The target is conserved oligomeric Golgi complex subunit 5 from Heligmosomoides polygyrus, or possibly one domain of it. The site is a mostly helical surface edged by loops, mixing small polar side chains with aromatic ones.

Here is the target: LADYIIQLFLLNATLLRPLTDAIRRQLRADFNSLLDAVDTKLSPSEKYQDRDKLLSVFSIGQEGSTDVHDAQLPAWVYVHILIADSPSSLVSPNASVEWTVEQYVKWCCEHSDLEIISFLSGLMTSYTTSVINRHETQYVPHYPTIMELVKKATAGSTT

And here is our starting design, an 87-residue minibinder: SAEERLERFLRDLRELARRYGSSEEELDELARFSTEKFREHVRILHENGGLSLREAISLTLIGMEAFIDIYLRKARREIKERRRRAA

This is the structural model for those sequences.
């Protein structure tokens, strides 16, 4: 139950755009309060035990942010927040399939980490094609980091 | 093999599209579009994303197989848009 609640918060929070400093602070405070409630009123999460690492998610993309490689959190958490922190030319995952955030979150809850990464890789290839077709010289700033996350998430699945 | 999995996906996609009333001409166009998109997806993951060809193929097929309904809807939309631009 605790793992599900934490995952559900992360999914909804990392899809919010735009990510202003004020929004990041509010999300961090809300998540900290959620973690306190889980620890007090439910059995502690077996999966999500490092609170500082969990809270650092909302610093991703900012100066001094934590390296995105983290065995505790699936790669798609970081991909979602990096997309949310990108210019609107990189569309949100739910918008790419004309879904509400709620529909997309429900879908994510019904699929494996690798299946979610596969979906996000399709979003990134469509974005890449659009940049090439418009003869643009630049991808969004987070593009290399997002692609590296997809690569790392895939690397263990083919052995 | 990857070729066998892609062929199976294309058969499943045809069956699904047929249930939605697609003509044989539309099914052929869908198959060509899907093969083109498979190659494009693999190429970008390999060249831009740094995945090995084996990894890129595997990740691409996972998405196609797991999301065939979403895939069909997106493919039909893009084919329709291509027809509009060509007219």

Every binding outcome is judged from a computed structure, so nothing here is measured. Substitutions are always in the binder, and each step is compared with the parent sequence, the best design so far.

We begin with N48L, E55R and F67M. N48 hydrogen-bonds to target Y139, E55 rests on target T154 and T158, and F67 lies against target W107 and F119. The set is predicted to strongly disfavor binding, and no reliable pose emerges. Leucine cannot keep that hydrogen bond, which may contribute.

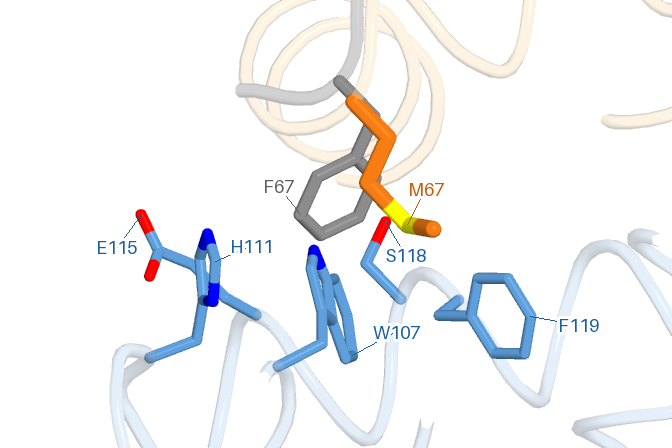
F67M overlaid on the parent pose near target W107 and F119, with the old side chain gray, the new orange and target residues blue. These views use one predicted model apiece and draw its polar contacts as dashes; the discussion ignores those that don't recur across predictions.

Next come H41V, E55A, S58A and F67Y. H41 touches target T125, S58 grazes target T158, and E55 and F67 sit as before. We get a large loss in predicted affinity. Without a credible complex, we cannot separate the four effects.

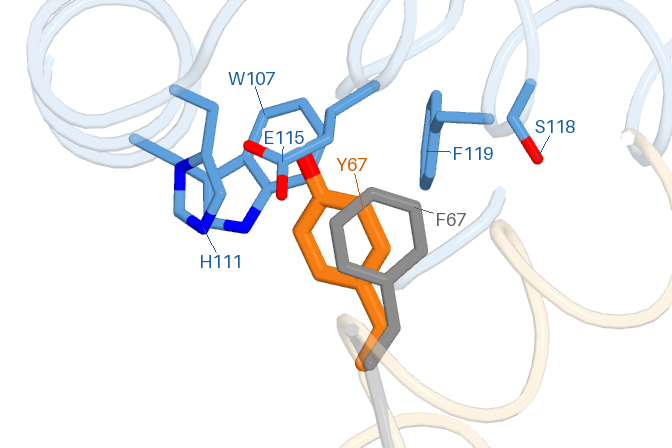
F67Y overlaid on the parent pose near target W107 and F119.

Now take G50W, S58T, I62V and K74Y. I62 sits against target L114, E115 and S118, while G50, S58 and K74 only brush the surface. Once these are made, the modelled interaction is badly undermined and its geometry uncertain. Perhaps tryptophan fits poorly in a loop where glycine allowed a tight turn.

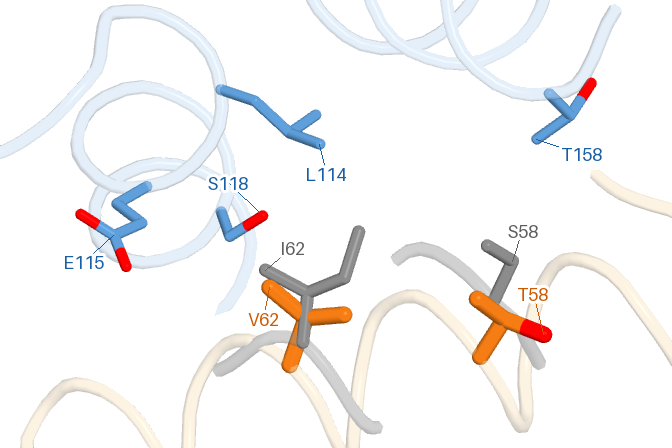
I62V and S58T with target L114, E115, S118 and T158.

The next step combines L51Q, L59G, R73Q and K74Q. L51 meets target K151 and T154, and L59 covers target L114, I117, S118 and S121. R73 hydrogen-bonds to the backbone of target V97, which K74 skims. The result is a steep predicted loss, with no dependable pose. Giving up two leucines plausibly removes too much nonpolar contact.

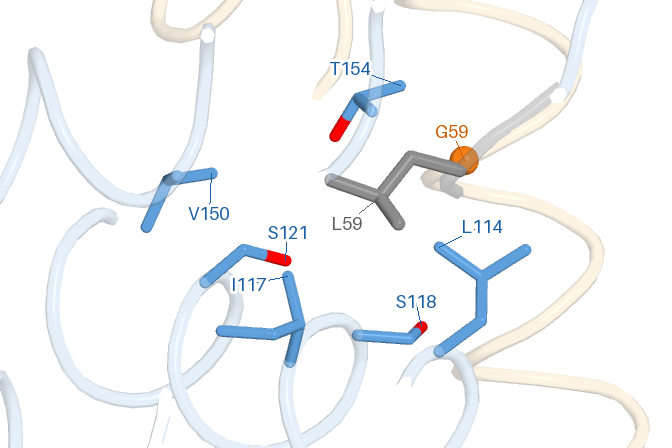
L59G overlaid on the parent pose near target L114, I117, S118 and S121.

Consider R54P, S58N and A66S. R54 has no steady partner, S58 grazes target T158, and A66 touches target E115. The trio is predicted to be favorable for binding, and it becomes the parent sequence. P54 and N58 now lean on target T158, N58 hydrogen-bonds to the backbone of target S157, and S66 to target E115. Binder N48 and E55 add bonds to target Y143 and the G156 backbone, respectively. Small polar groups seem to suit these exposed partners, though we cannot credit any one substitution.

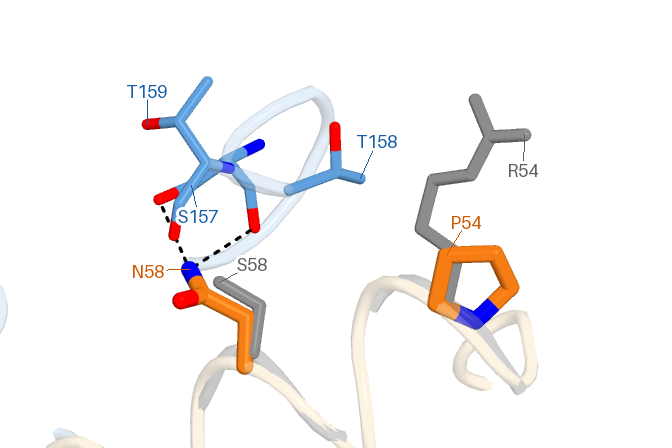
S58N and R54P with target S157, T158 and T159.

From there we try E55D, G63N, I70T and R73N. E55 and R73 bond to target backbone, G63 bonds through its own backbone to target S118, and I70 touches target W99. Here predicted binding drops sharply, and the binder finds no convincing position. The shorter side chains at 55 and 73 may fall short of their partners.

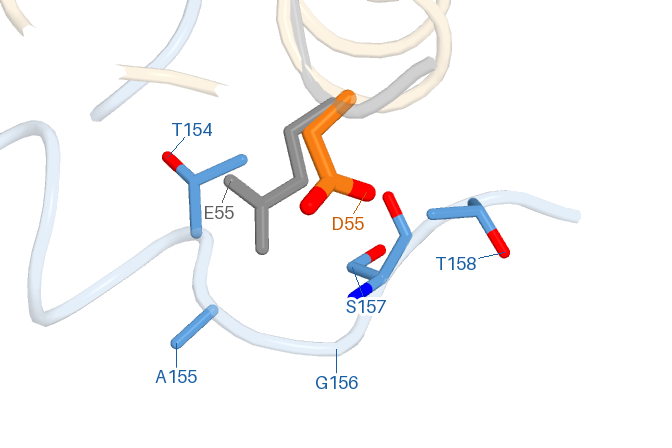
E55D overlaid on the parent pose beside the target loop from A155 to T158.

Then come E55P, F67Y and R73Q. E55 and R73 hold those same backbone bonds, and F67 contacts target W107, E115 and F119. In the model, this combination weighs heavily against binding and leaves the pose unresolved. Disturbing both ends of the third helix's footprint could be the cause.

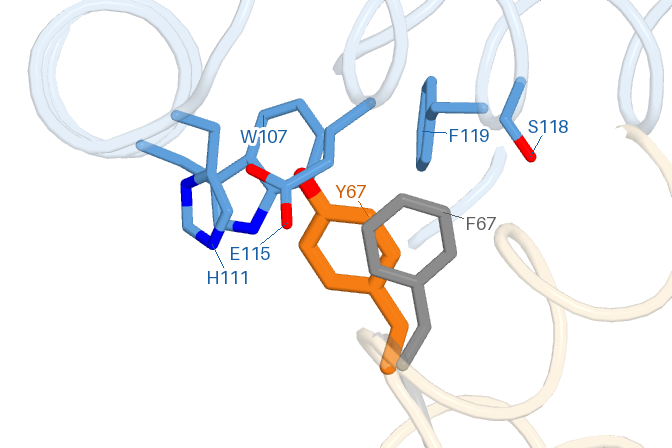
F67Y overlaid on the parent pose near target W107, E115 and F119.

We turn to Y20N, H41R and Y71W. Of the old residues, only H41 has a steady contact, with target T125. This variant shows a gain in predicted affinity, and all three substitutions go forward. R41 spans target G122 and T125, so its longer chain may cover this shallow patch better. N20 and W71 make no steady contact, though they could act through the fold.

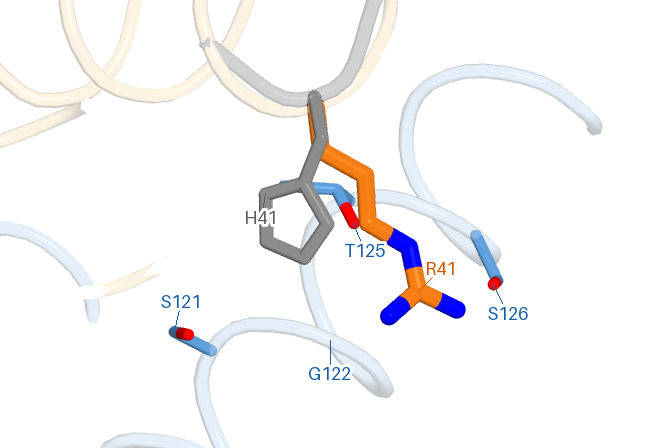
H41R with target G122 and T125.

Next are L51Y, F67L and R77W. L51 lies on target K151, F67 on target W99, W107 and F119, and R77 forms a salt bridge with target E98. With these made, the predicted interaction is greatly weakened. Y51 gains hydrogen bonds to target V150, K151 and T154, but L67 misses target W99, and W77 offers E98 only a hydrogen bond. Binder L59 also loses contact with target I117 and its bond to S118. The new bonds apparently cannot offset these losses.

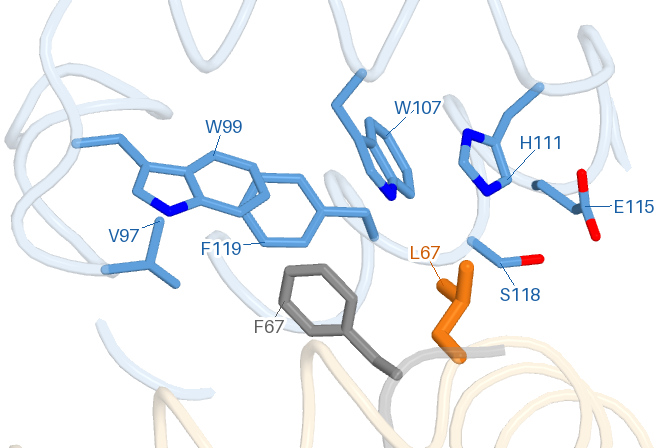
F67L with target W99, W107 and F119.

Now we have E55L, S66N, F67M and I70K. E55 and S66 bond to target G156 and E115, respectively, while F67 and I70 share target W99. Computed binding falls far below that of the parent sequence, with no trustworthy pose. A charged lysine may be unwelcome on the nonpolar patch of target V97 and W99.

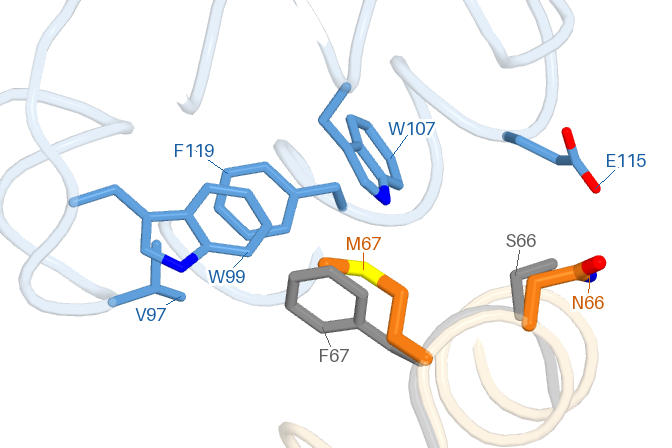
F67M and S66N overlaid on the parent pose near target W107, E115 and F119.

Take E40P, L45I and E55P. E40 hydrogen-bonds to target T129, L45 touches target T125, and E55 bonds to target G156. The set is predicted to be very unfavorable and yields no settled complex. Proline cannot make either side-chain bond, and it may distort the helices.

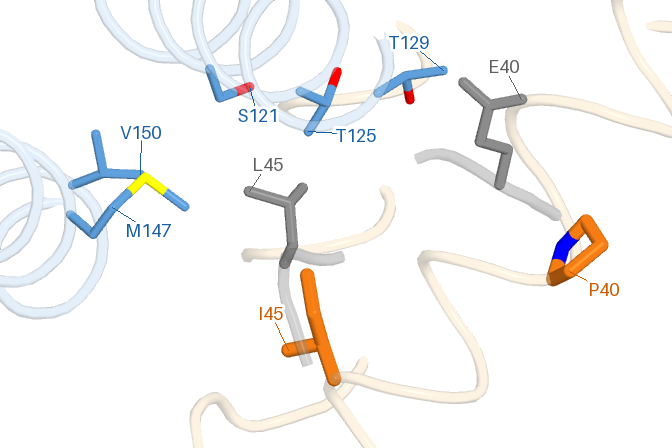
L45I and E40P overlaid on the parent pose near target T125 and T129.

The following step is R5P, E55D and L59G. R5 brushes target T159, E55 bonds to target G156, and L59 reaches target I117, S118, S121 and T154. Here the substitutions lower predicted binding greatly. P5 has no steady contact, D55 trades the bond for contact with target T154, and G59 hardly reaches the surface. Removing leucine probably leaves a central gap, consistent with the earlier L59G variant.

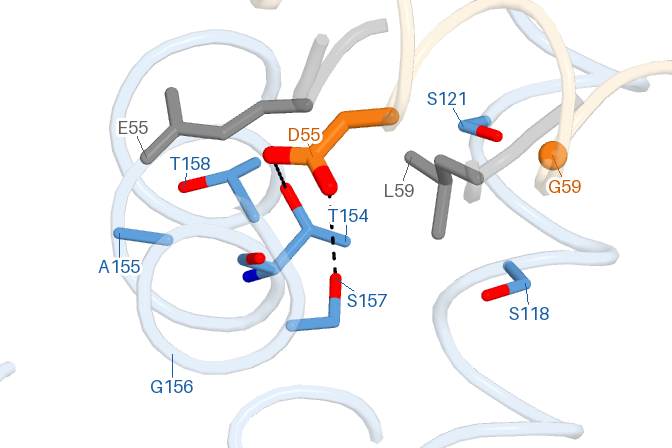
L59G and E55D with target S118, S121, T154 and G156.

We move to R5Y, E40R and I62V. R5 skims target T159, E40 bonds to target T129, and I62 meets target L114, E115 and S118. Together they are expected to strongly disfavor binding. Y5 remains marginal, R40 bonds to target N133 instead, and V62 keeps S118 and gains T154 but leaves L114 and E115. Binder N48 loses target Y143. Valine may be too short to fill isoleucine's place.

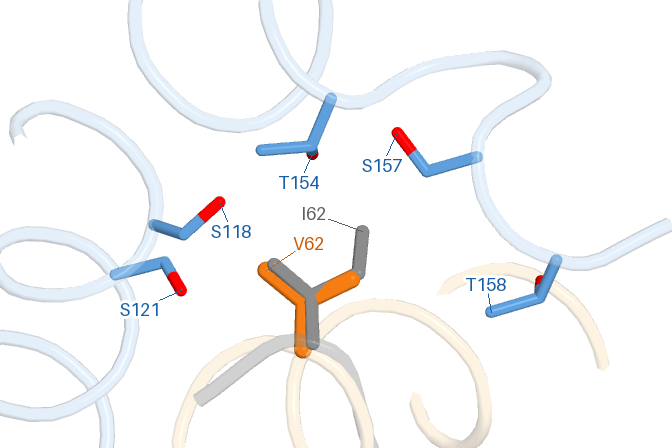
I62V with target S118 and T154, the old binder overlaid on the new pose.

Next come E40P, R41L and G63K. E40 holds target T129, R41 covers target G122 and T125, and G63 lies just off target S118. The variant suffers a large loss in computed affinity and has no reliable pose. The T129 bond is again sacrificed, and lysine may crowd the space glycine left open.

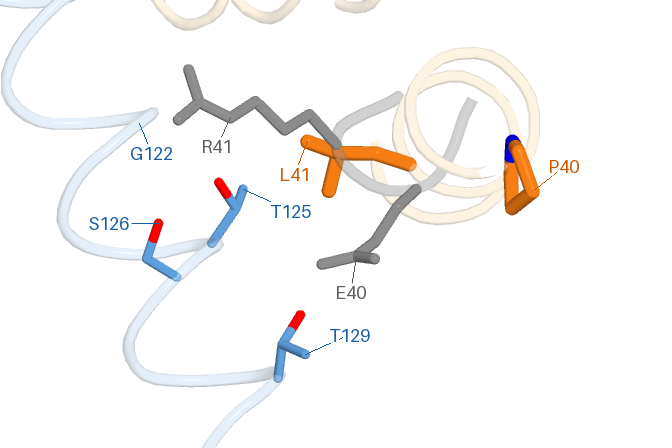
R41L and E40P overlaid on the parent pose near target G122, T125 and T129.

Consider L45V, N48L and G49S. L45 touches target T125, N48 bonds to target Y139 and Y143, and G49 grazes target M147 and K151. Once they are in, the predicted interaction is severely undermined, with no clear placement. Both N48L variants fare poorly, suggesting that those tyrosines want a polar partner.

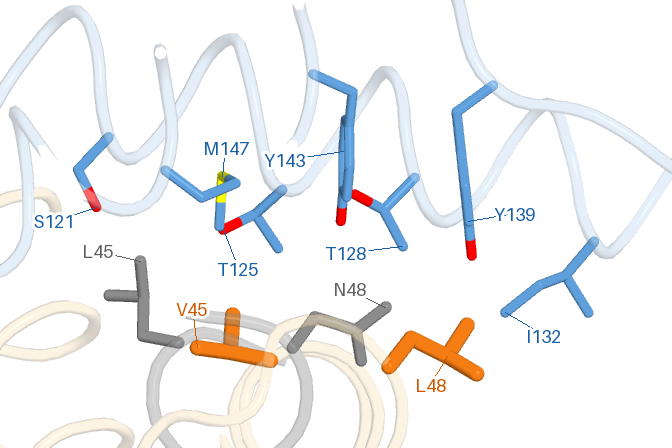
N48L and L45V with target T125, Y139 and Y143.

Now try L51I, F67A and R77N. The old residues engage target K151, the aromatic cluster and E98, respectively. The result is a large predicted loss relative to the parent sequence. I51 and N77 have no steady contacts, A67 keeps only target F119, and the binder shifts, breaking E40's bond to target T129. Loosening several anchors together probably lets it slide.

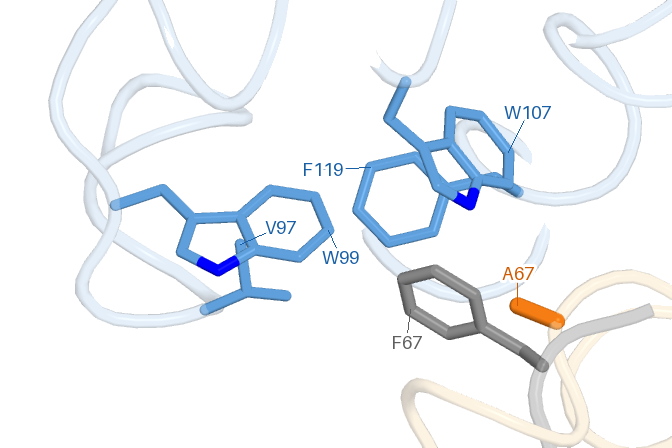
F67A with target W99, W107 and F119.

Then we have G49A, M64F, F67G and I70P. G49 grazes target M147 and K151, and M64 has no steady partner. F67 lies on target W99, W107 and F119, and I70 on target V97 and W99. This combination is predicted to be favorable for binding, and we keep it. A49 now rests on target M147, while F64 makes no steady contact. G67 almost leaves the interface, but P70 reaches target F119 as well as V97 and W99, and binder K74 bonds to target S126. Proline may reshape the helix and take over part of phenylalanine's role, so the earlier losses do not show that F67 is essential.

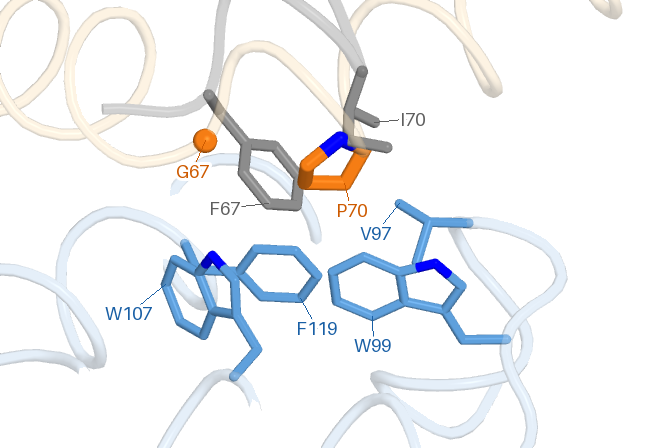
I70P and F67G with target V97, W99, W107 and F119.

That variant is the best overall, with a confidently modelled interface and far better predicted binding than the start. It carries Y20N, H41R, G49A, R54P, S58N, M64F, A66S, F67G, I70P and Y71W.

Its sequence is: SAEERLERFLRDLRELARRNGSSEEELDELARFSTEKFRERVRILHENAGLSLPEAINLTLIGFESGIDPWLRKARREIKERRRRAA

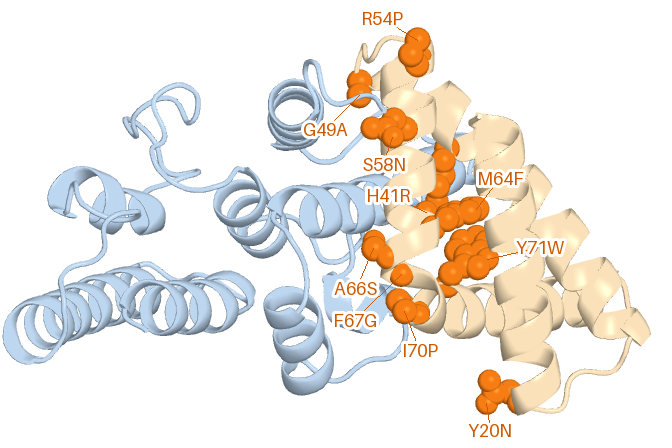
The final complex, with the target pale blue, the binder pale orange and side chains that differ from the start as orange spheres.

So what does this target want? Substitutions always came in groups, so each preference is an inference. The predictions favor a nonpolar center, with binder L59 and I62 around target S118, I44 and L45 on target T125, and a small alanine at 49 against target M147. They favor nonpolar cover for target W99 and F119, from F67 with I70 or from P70 with G67.

Around that center, they favor polar partners: binder E40 for target T129, N48 for target Y139 and Y143, N58 for the target S157 backbone and S66 beside target E115. Arginine suits position 41, along the target helix, and position 77, opposite target E98. They disfavor variants that shrink 59 or 62, crowd G63, or replace E40, N48, L51, E55 or R77, even when new hydrogen bonds appear.